Researcher: The target is the pollen allergen Cro s 1 from Crocus sativus: ENHFKVQGMVYCDTCRIQFMTRVSTIMEGATVKLECRNITAGTQTFKAEAVTDKVGQYSIPVHGDFQDDICEIELVKSPNSECSEVSHDVYAKQSAKVSLTSNNGEASDIRSANALGFMRKEPLKECPEVLKELDLYDVKAN

The starting design is a 73-residue minibinder: SEYEREYRAGLRAALELVKSGPTEEQLQAYVDKFEEKANELGPLTDSEEGLEDFFYVMMALSLFQALLNAVQQ

Predicted structure:
């Protein structure tokens, strides 16, 4: 019997750039949803919600093998109205994929997903400096 | 820490890749690397000791996934 623990982090995207920076903050109390759908049929095969803990991490136990599925985590609800915006742009949809199969050579039951972020209403005033440190300041506008 | 050093090395690698025009394969390799490191850290307790290392790994993963997404569009 396959047992996985899907884990990830939710952060406040304080610079509205869709990835974590040194000025991002963890978000306790954020709700996420894990959903698996069969690749061929498109039918939902698994669904669960979770809430992030004091260190911004969620954990979702999953039983079964989802080799023929696409499994994704999506943001559902922010605990902070100042940091609650999620992109609905087709090309900027925030979701994280995970592989839920034991036949991939992975010894651990842990499956880590990419961090997901709610966007802050306004970028922090520090954000230009942060982007300069990443040497991405002039490139990100494109 | 080991994870801070890996994050900083990842930043340097990302900058070089942007200059040379990264491929999806190159970016995917870095995503896979940092996903594996996140798996190695496992679930955190509500202790602060593991959070710094986890934060560095997740920053690296977040960056390379964002670059991969951009190339795929």
């Amino acid at each position: 019997e396959n047992h996985f623990k899907v884990q990830g982090m939710v952060y406040c995207d304080t610079c509205r750039i869709q990835f974590m920076t040194r000025v991002s903050t963890i978000m306790e109390g954020a709700t996420v949803k894990l959903e698996c759908r069969n690749i061929t049929a498109g039918t939902q095969t698994f669904k669960a919600e979770a809430v992030t803990d004091k260190v911004g991490q969620y954990s979702i136990p999953v039983h079964g093998d989802f080799q023929d599925d696409i499994c994704e985590i999506e943001l559902v609800k922010s605990p902070n109205s100042e940091c609650s915006e999620v992109s609905h742009d087709v090309y900027a949809k925030q979701s994280a994929k995970v592989s839920l199969t034991s036949n991939n050579g992975e010894a651990s039951d842990i499956r880590s997903a990419n961090a997901l972020g709610f966007m802050r209403k306004e970028p922090l005033k520090e954000c230009p400096e942060v982007l300069k440190e990443l040497d991405l300041y002039d490139v990100k506008a494109n | 820490s080991e994870y801070e050093r890996e994050y900083r090395a990842g930043l340097r690698a990302a900058l070089e890749l942007v200059k040379s025009g990264p491929t999806e394969e190159q970016l995917q390799a870095y995503v896979d690397k940092f996903e594996e490191k996140a798996n190695e850290l496992g679930p955190l307790t509500d202790s602060e000791e593991g959070l710094e290392d986890f934060f560095y790994v997740m920053m690296a993963l977040s960056l390379f996934q964002a670059l991969l997404n951009a190339v795929q569009q």

How does it sit?

Modeller: Its third helix lays Phe54, Phe55, Met58, Met59 and Leu63 across a hydrophobic patch around the target's Met9, Phe19 and Met20, while binder Ser62 hydrogen-bonds to that Met20's backbone. Helix 1 meets target Leu134 and Asp135; helix 2 and the following loop reach target Ser112 and Gln57. All structures here, and every gain, loss or tie, are computed estimates, not measurements.

Researcher: What do P43Y and T45F do? In that loop, Pro43 touches target Ile110 and Thr45 grazes target Val55.

Modeller: Computed binding goes down sharply, and no reliable pose emerges. The loop may need proline's rigidity or lack room for two aromatic rings.

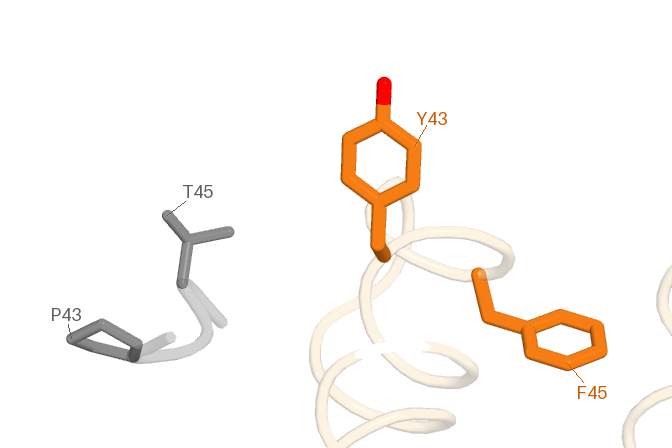
P43Y and T45F, with the old binder overlaid on the new pose, old side chains gray and new ones orange; target residues, blue elsewhere, are too distant to draw. Throughout, dashed lines are the polar contacts of just the one model drawn; a bond that most other predictions lack is treated as absent in the text.

Researcher: And G42Y, M58R and S62T? Gly42's backbone bonds to target Gln7, Met58 contacts target Met9, Met20, Asn114 and Ala115, and Ser62 sits against target Phe19 and Met20.

Modeller: This variant ranks far worse. Tyr42 bonds to target Asp53, but the binder shifts and Thr62 lacks serine's hydrogen bond. Placing charged Arg58 against the target's methionines is plausibly costly too.

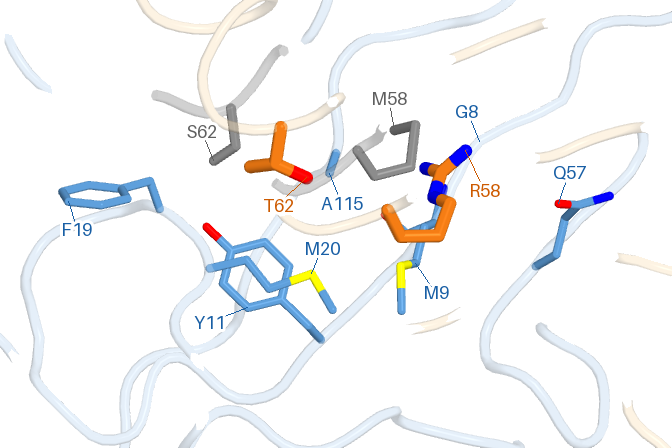
M58R and S62T among target Met9, Phe19, Met20 and Ala115.

Researcher: What about N39M, S47V and F54M? Asn39 hydrogen-bonds to target Ser112, loop residue Ser47 has no stable partner, and Phe54 rests on target Met9.

Modeller: They come out behind in the prediction. The pose moves, with Met39 only brushing target Ser108 and Met54 skimming target Met9. Losing a polar anchor, aromatic packing or both could explain it.

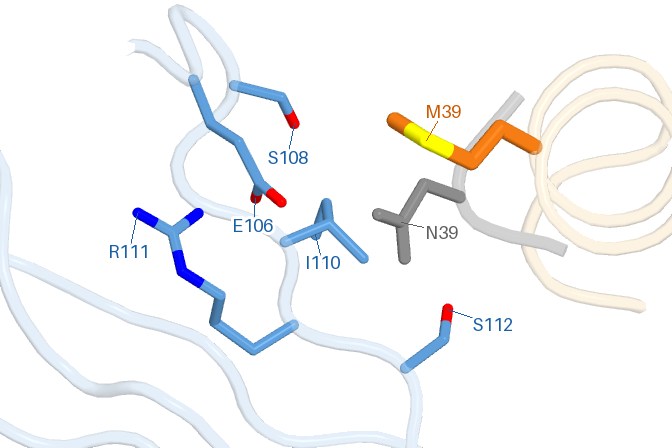
N39M near target Ser108, Ile110 and Ser112.

Researcher: Helix 3 takes F55Y, M59Q and S62L. Phe55 covers target Met20, Ser24 and Ile26, Met59 touches target Met20 and Thr21, and Ser62 bonds to the target backbone. What follows?

Modeller: Predicted affinity falls steeply, leaving no dependable placement. Added polarity on the hydrophobic face or added bulk at position 62 may be responsible.

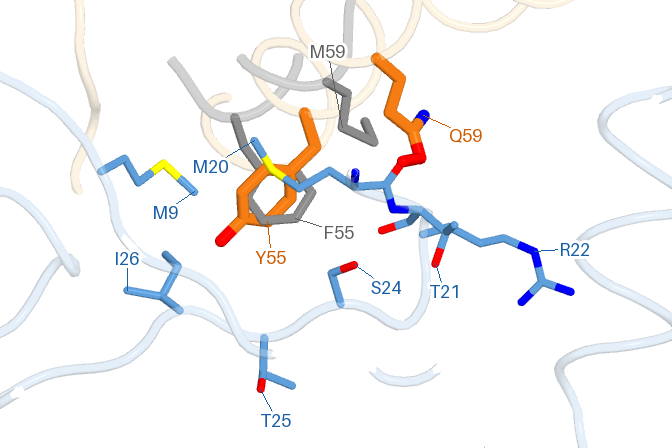
F55Y and M59Q beside target Met20, Thr21, Ser24 and Ile26.

Researcher: What of L15A, in helix 1, where leucine lies against target Leu134 and Asp135?

Modeller: Computed binding goes up, and this becomes the incumbent, the design that later mutations build on. Ala15 lightly touches target Leu134 through Leu136, and binder Val18 reaches target Val139. A smaller side chain probably lets this stretch of target settle more comfortably.

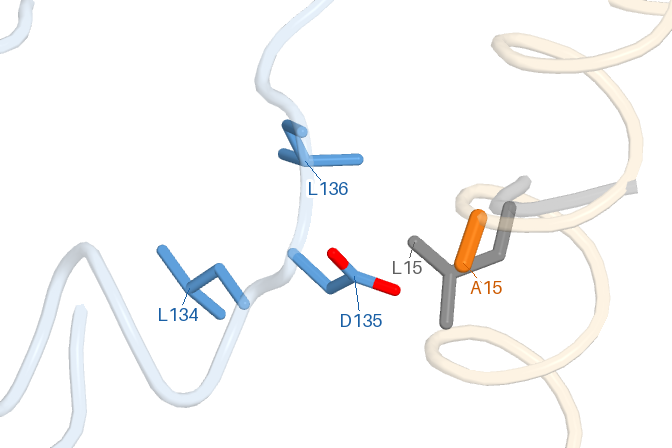
L15A facing target Leu134, Asp135 and Leu136.

Researcher: How do F55L and A70R fare? Phe55 spans target Met20, Ser24 and Ile26, while Ala70, late in helix 3, has no lasting contact.

Modeller: Predicted affinity is essentially unchanged, so the incumbent stays. Leu55 switches to target Met9, and Arg70 hydrogen-bonds to target Asn142 and the backbone of target Val139. Both may be tolerated, or their effects may cancel.

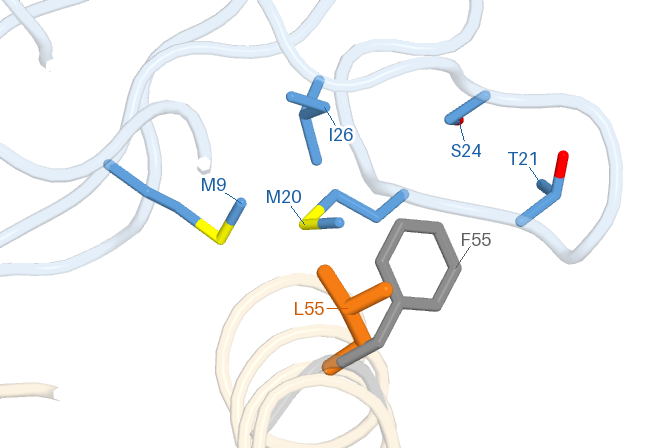
F55L with target Met9, Met20, Ser24 and Ile26.

Researcher: And A15Y, N39T and M59L? Ala15 skims the stretch around target Asp135, Asn39 bonds to target Ser112, and Met59 meets target Met20 and Thr21.

Modeller: The variant ranks far worse and cannot be placed with confidence. Tyrosine may crowd the spot where alanine helps, though the other mutations could contribute.

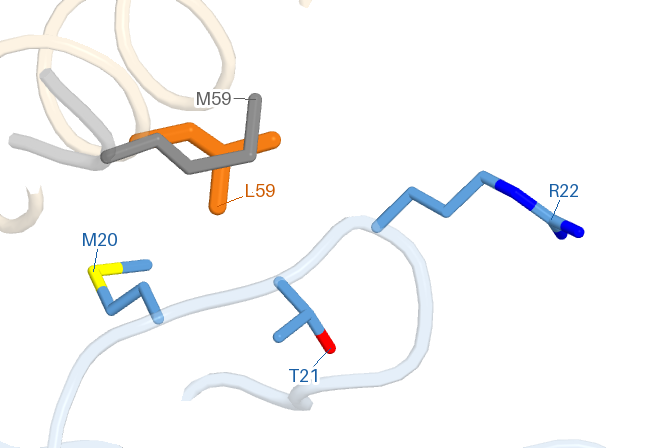
M59L beside target Met20, Thr21 and Arg22.

Researcher: What does A70R do alone, replacing that unengaged alanine?

Modeller: Computed binding holds level, and the mutation is not kept. Arg70 now leans on target Tyr91, while binder Val18 loses target Val139. This suggests F55L is also roughly neutral in the earlier pair.

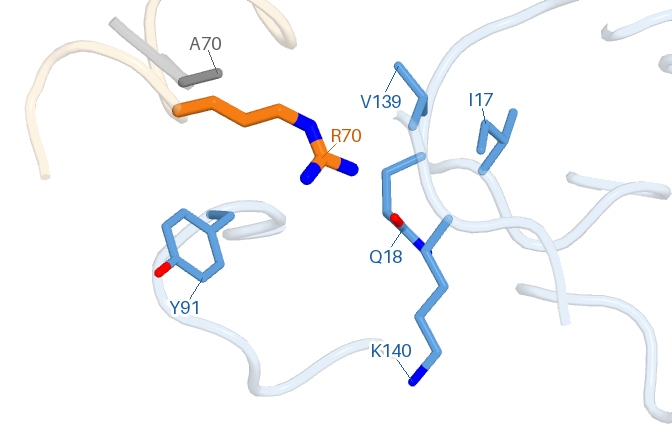
A70R near target Ile17, Tyr91 and Val139.

Researcher: Suppose A70R joins L11A and L51E. Leu11 touches target Leu134, and Leu51, early in helix 3, touches target Val55.

Modeller: That comes out ahead in the prediction, and all three join L15A in the incumbent. Ala11 only grazes target Leu134, Glu51 keeps the contact with target Val55, and Arg70 bonds to the backbone of target Ile17. Less bulk on helix 1 may help again, but no single mutation can take the credit.

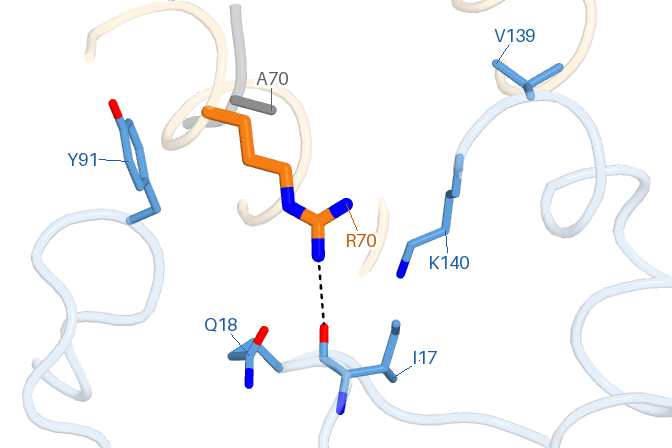
A70R with target Ile17, Gln18 and Tyr91.

Researcher: What about P43Y, M59H and R70Y? Pro43 now brushes target Gln7, Gln57 and Ile110, Met59 contacts target Met20 and Thr21, and Arg70 has that backbone bond.

Modeller: They are predicted to impair binding severely, with no trustworthy pose. The new rings may fit poorly, but there are no reliable contacts to show where.

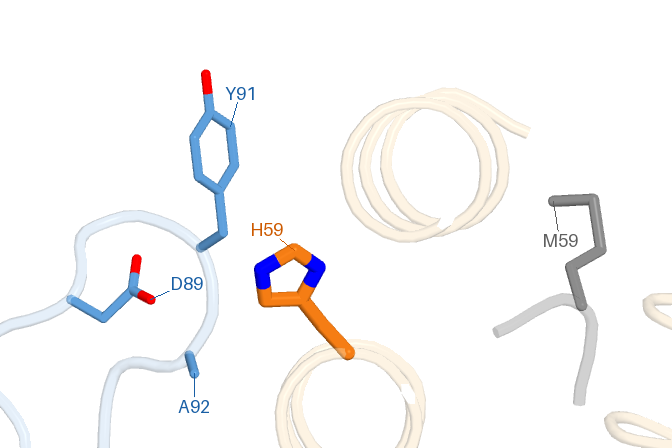
M59H, with the old binder overlaid on the new pose, near target Asp89, Tyr91 and Ala92.

Researcher: And N39R, F55M and M58R? Asn39 bonds to target Ser112, while Phe55 and Met58 flank target Met20.

Modeller: Predicted affinity falls. The binder shifts, Arg39 finds no steady partner, and Met55 retains only target Met20. Arg58 again lies against target Met9 and Met20, probably a poor setting for a charge.

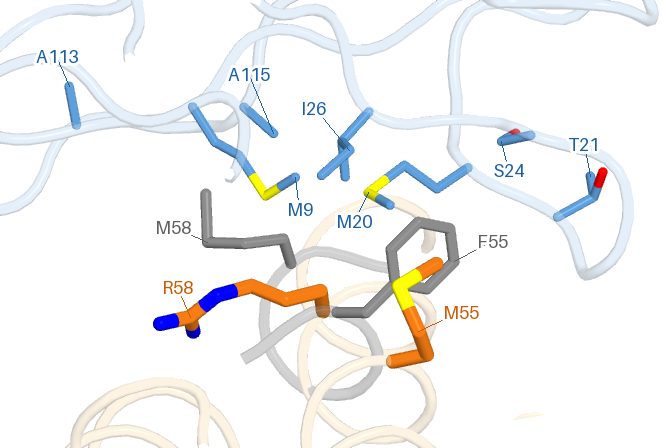
M58R and F55M among target Met9, Met20, Ile26 and Ala115.

Researcher: How about K19R, S47D and F55L? Lys19 in helix 1 forms a salt bridge with target Asp135, Ser47 is free, and Phe55 covers target Met20, Ser24 and Ile26.

Modeller: This ranks worse. Arg19 preserves the bridge, but Leu55 moves to target Met9 and binder Met58 loses target Met20. The earlier F55L variant rearranges similarly without penalty, so those contacts alone don't explain the drop.

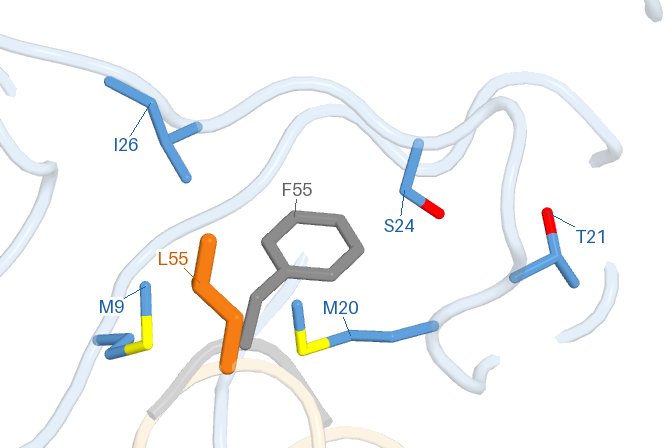
F55L near target Met9, Met20 and Ile26.

Researcher: What happens with P43Y, L44Q and L61S? Pro43 touches the target lightly, Leu44's backbone bonds to target Gln57, and Leu61 in helix 3 meets target Asn114.

Modeller: Computed binding goes far down, and the pose is unresolved. Every variant containing P43Y behaves this way, which casts suspicion on it, although it never appears alone.

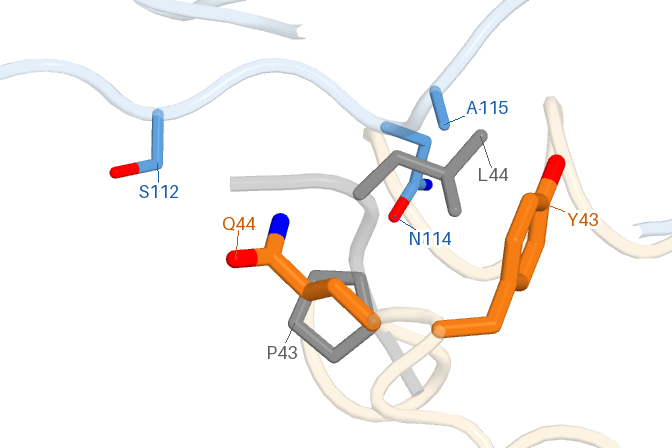
L44Q and P43Y, with the old binder overlaid on the new pose, and target Ser112, Asn114 and Ala115.

Researcher: And E35N, L44K and E51W? Glu35 in helix 2 grazes target Ser112, Leu44 bonds to target Gln57, and Glu51 rests on target Val55.

Modeller: The prediction is about a tie, so none is kept. Asn35 bonds to the backbone of target Ser112, and Trp51 reaches target Ile26 and bonds to target Val55's backbone. Lys44 disengages and binder Met58 loses target Met20, so gains may offset losses.

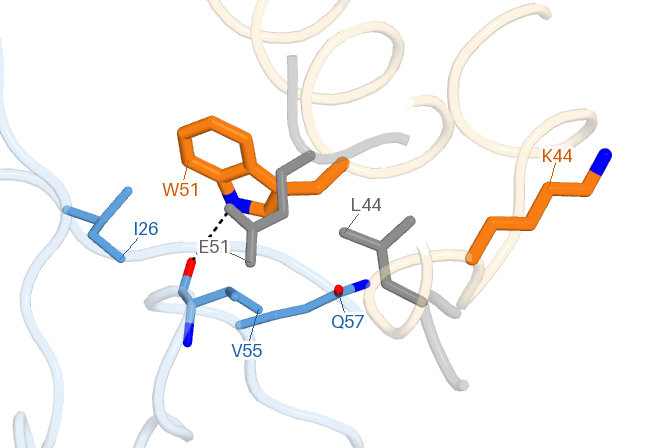
E51W and L44K beside target Ile26, Val55 and Gln57.

Researcher: What does L44S do, given Leu44's backbone bond to target Gln57?

Modeller: It ranks about the same, and the incumbent stands. Ser44 also hydrogen-bonds to target Gln57, suggesting that leucine's hydrophobic side chain adds little here.

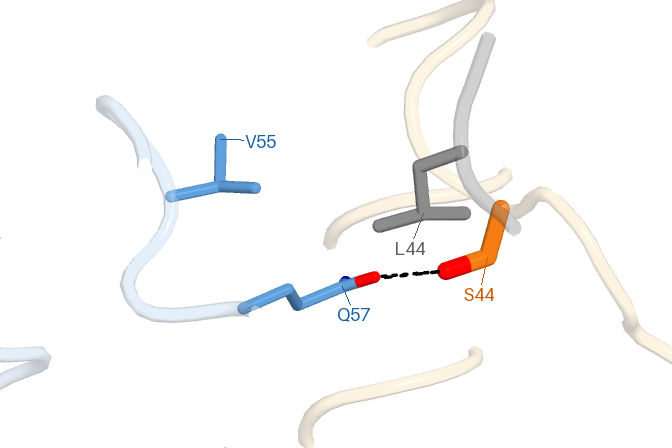
L44S with target Val55 and Gln57.

Researcher: And S62V? Ser62 touches target Phe19, bonds to target Met20's backbone, and reaches target Asn114 through its own backbone.

Modeller: Predicted affinity falls dramatically, and no credible pose remains. Valine is branched and has no hydroxyl. Since the threonine and leucine variants also fare badly, this site probably needs both serine's small size and its hydrogen bond.

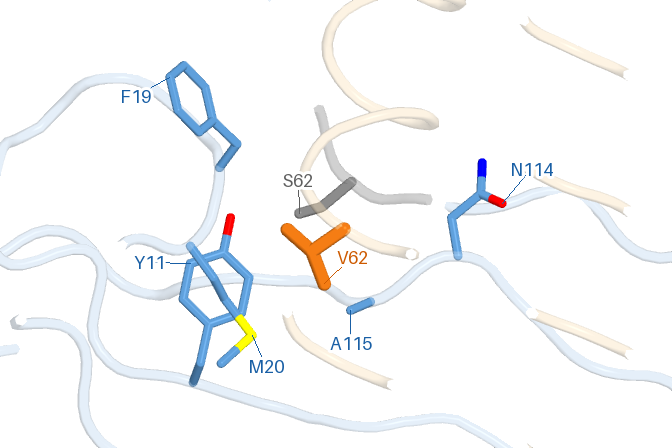
S62V among target Phe19, Met20 and Asn114.

Researcher: What of E35Q, where glutamate just reaches target Ser112?

Modeller: It comes out slightly behind in the prediction. Gln35 bonds to that serine's backbone, but binder Leu44 loses its bond to target Gln57 and binder Leu61 leaves target Asn114, perhaps outweighing the gain.

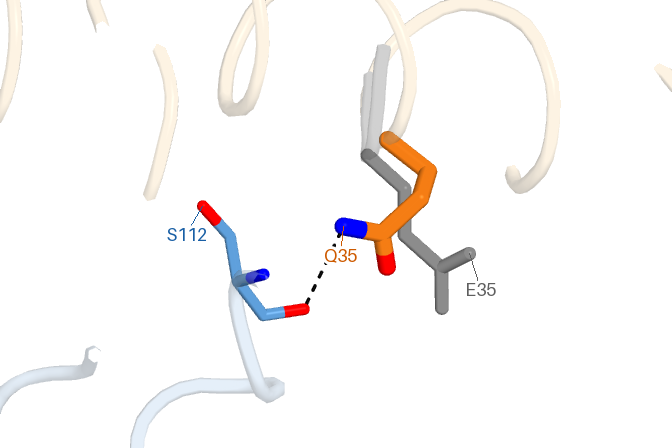
E35Q beside target Ser112.

Researcher: How do M59I and L63I fare? Met59 lies against target Met20 and Thr21, and Leu63 against target Phe19.

Modeller: They rank far worse. Ile59 adds target Arg22 and Ile63 adds target Leu134 and Leu136, yet binder Asn39 and Leu44 lose hydrogen bonds. Isoleucine branches close to the backbone and may seat the helix differently, straining distant contacts.

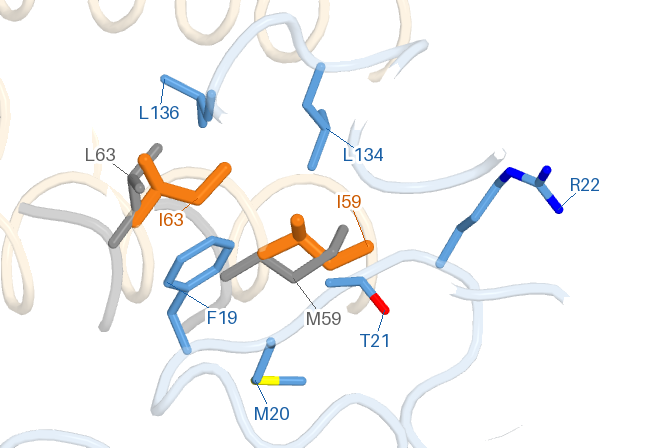
M59I and L63I with target Phe19, Met20, Arg22, Leu134 and Leu136.

Researcher: And E35Q with G42Q? Glu35 skims target Ser112, while Gly42, ending helix 2, brushes target Gln7, Gln57 and Ile110.

Modeller: The pair is predicted to improve binding slightly, and both are kept. Gln35 lies against target Ser112 and Gln42 against target Gln57, each forming a hydrogen bond. Because E35Q alone ranks slightly worse, the benefit likely comes from Gln42 or from the two amides together.

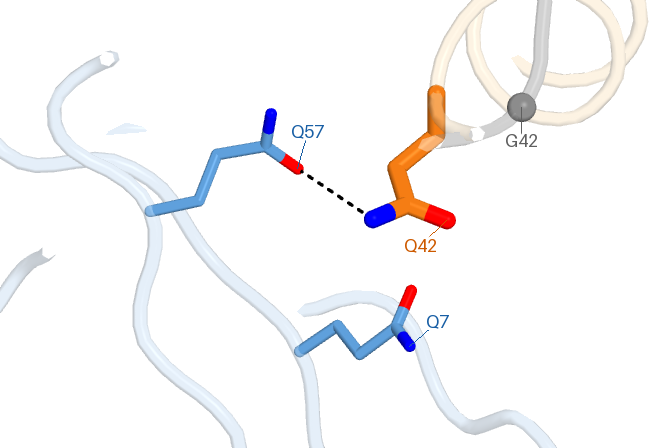
G42Q, with the old binder overlaid on the new pose, near target Gln7 and Gln57.

Researcher: Which design is best overall?

Modeller: The one carrying L11A, L15A, E35Q, G42Q, L51E and A70R. It ranks far better than the start and has a confidently predicted interface: SEYEREYRAGARAAAELVKSGPTEEQLQAYVDKFQEKANELQPLTDSEEGEEDFFYVMMALSLFQALLNRVQQ

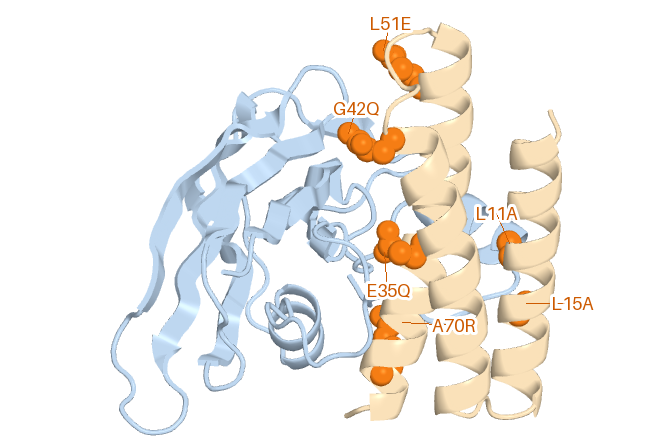
The final complex, with the target pale blue, the binder pale orange and side chains that differ from the start as orange spheres.

Researcher: So what does this target want from a binder?

Modeller: The predictions favor a hydrophobic helix face, with Phe54, Phe55, Met58, Met59, Leu63 and Ala66 covering the target's Met9, Phe19 and Met20. Within it, binder Ser62 is the clearest requirement, small and able to bond to the target backbone.

Around that core, they favor a small residue at binder position 15, a positive charge at 19 facing target Asp135 and, modestly, paired glutamines at 35 and 42 for target Ser112 and Gln57. Binder positions 44, 51 and 70 accept varied chemistry.

They argue against enlarging Ser62 and, less certainly because those mutations come in groups, against tyrosine at 43, arginine at 58, or replacing Asn39 or Met59. Extra contacts appear to offer little when they displace existing ones.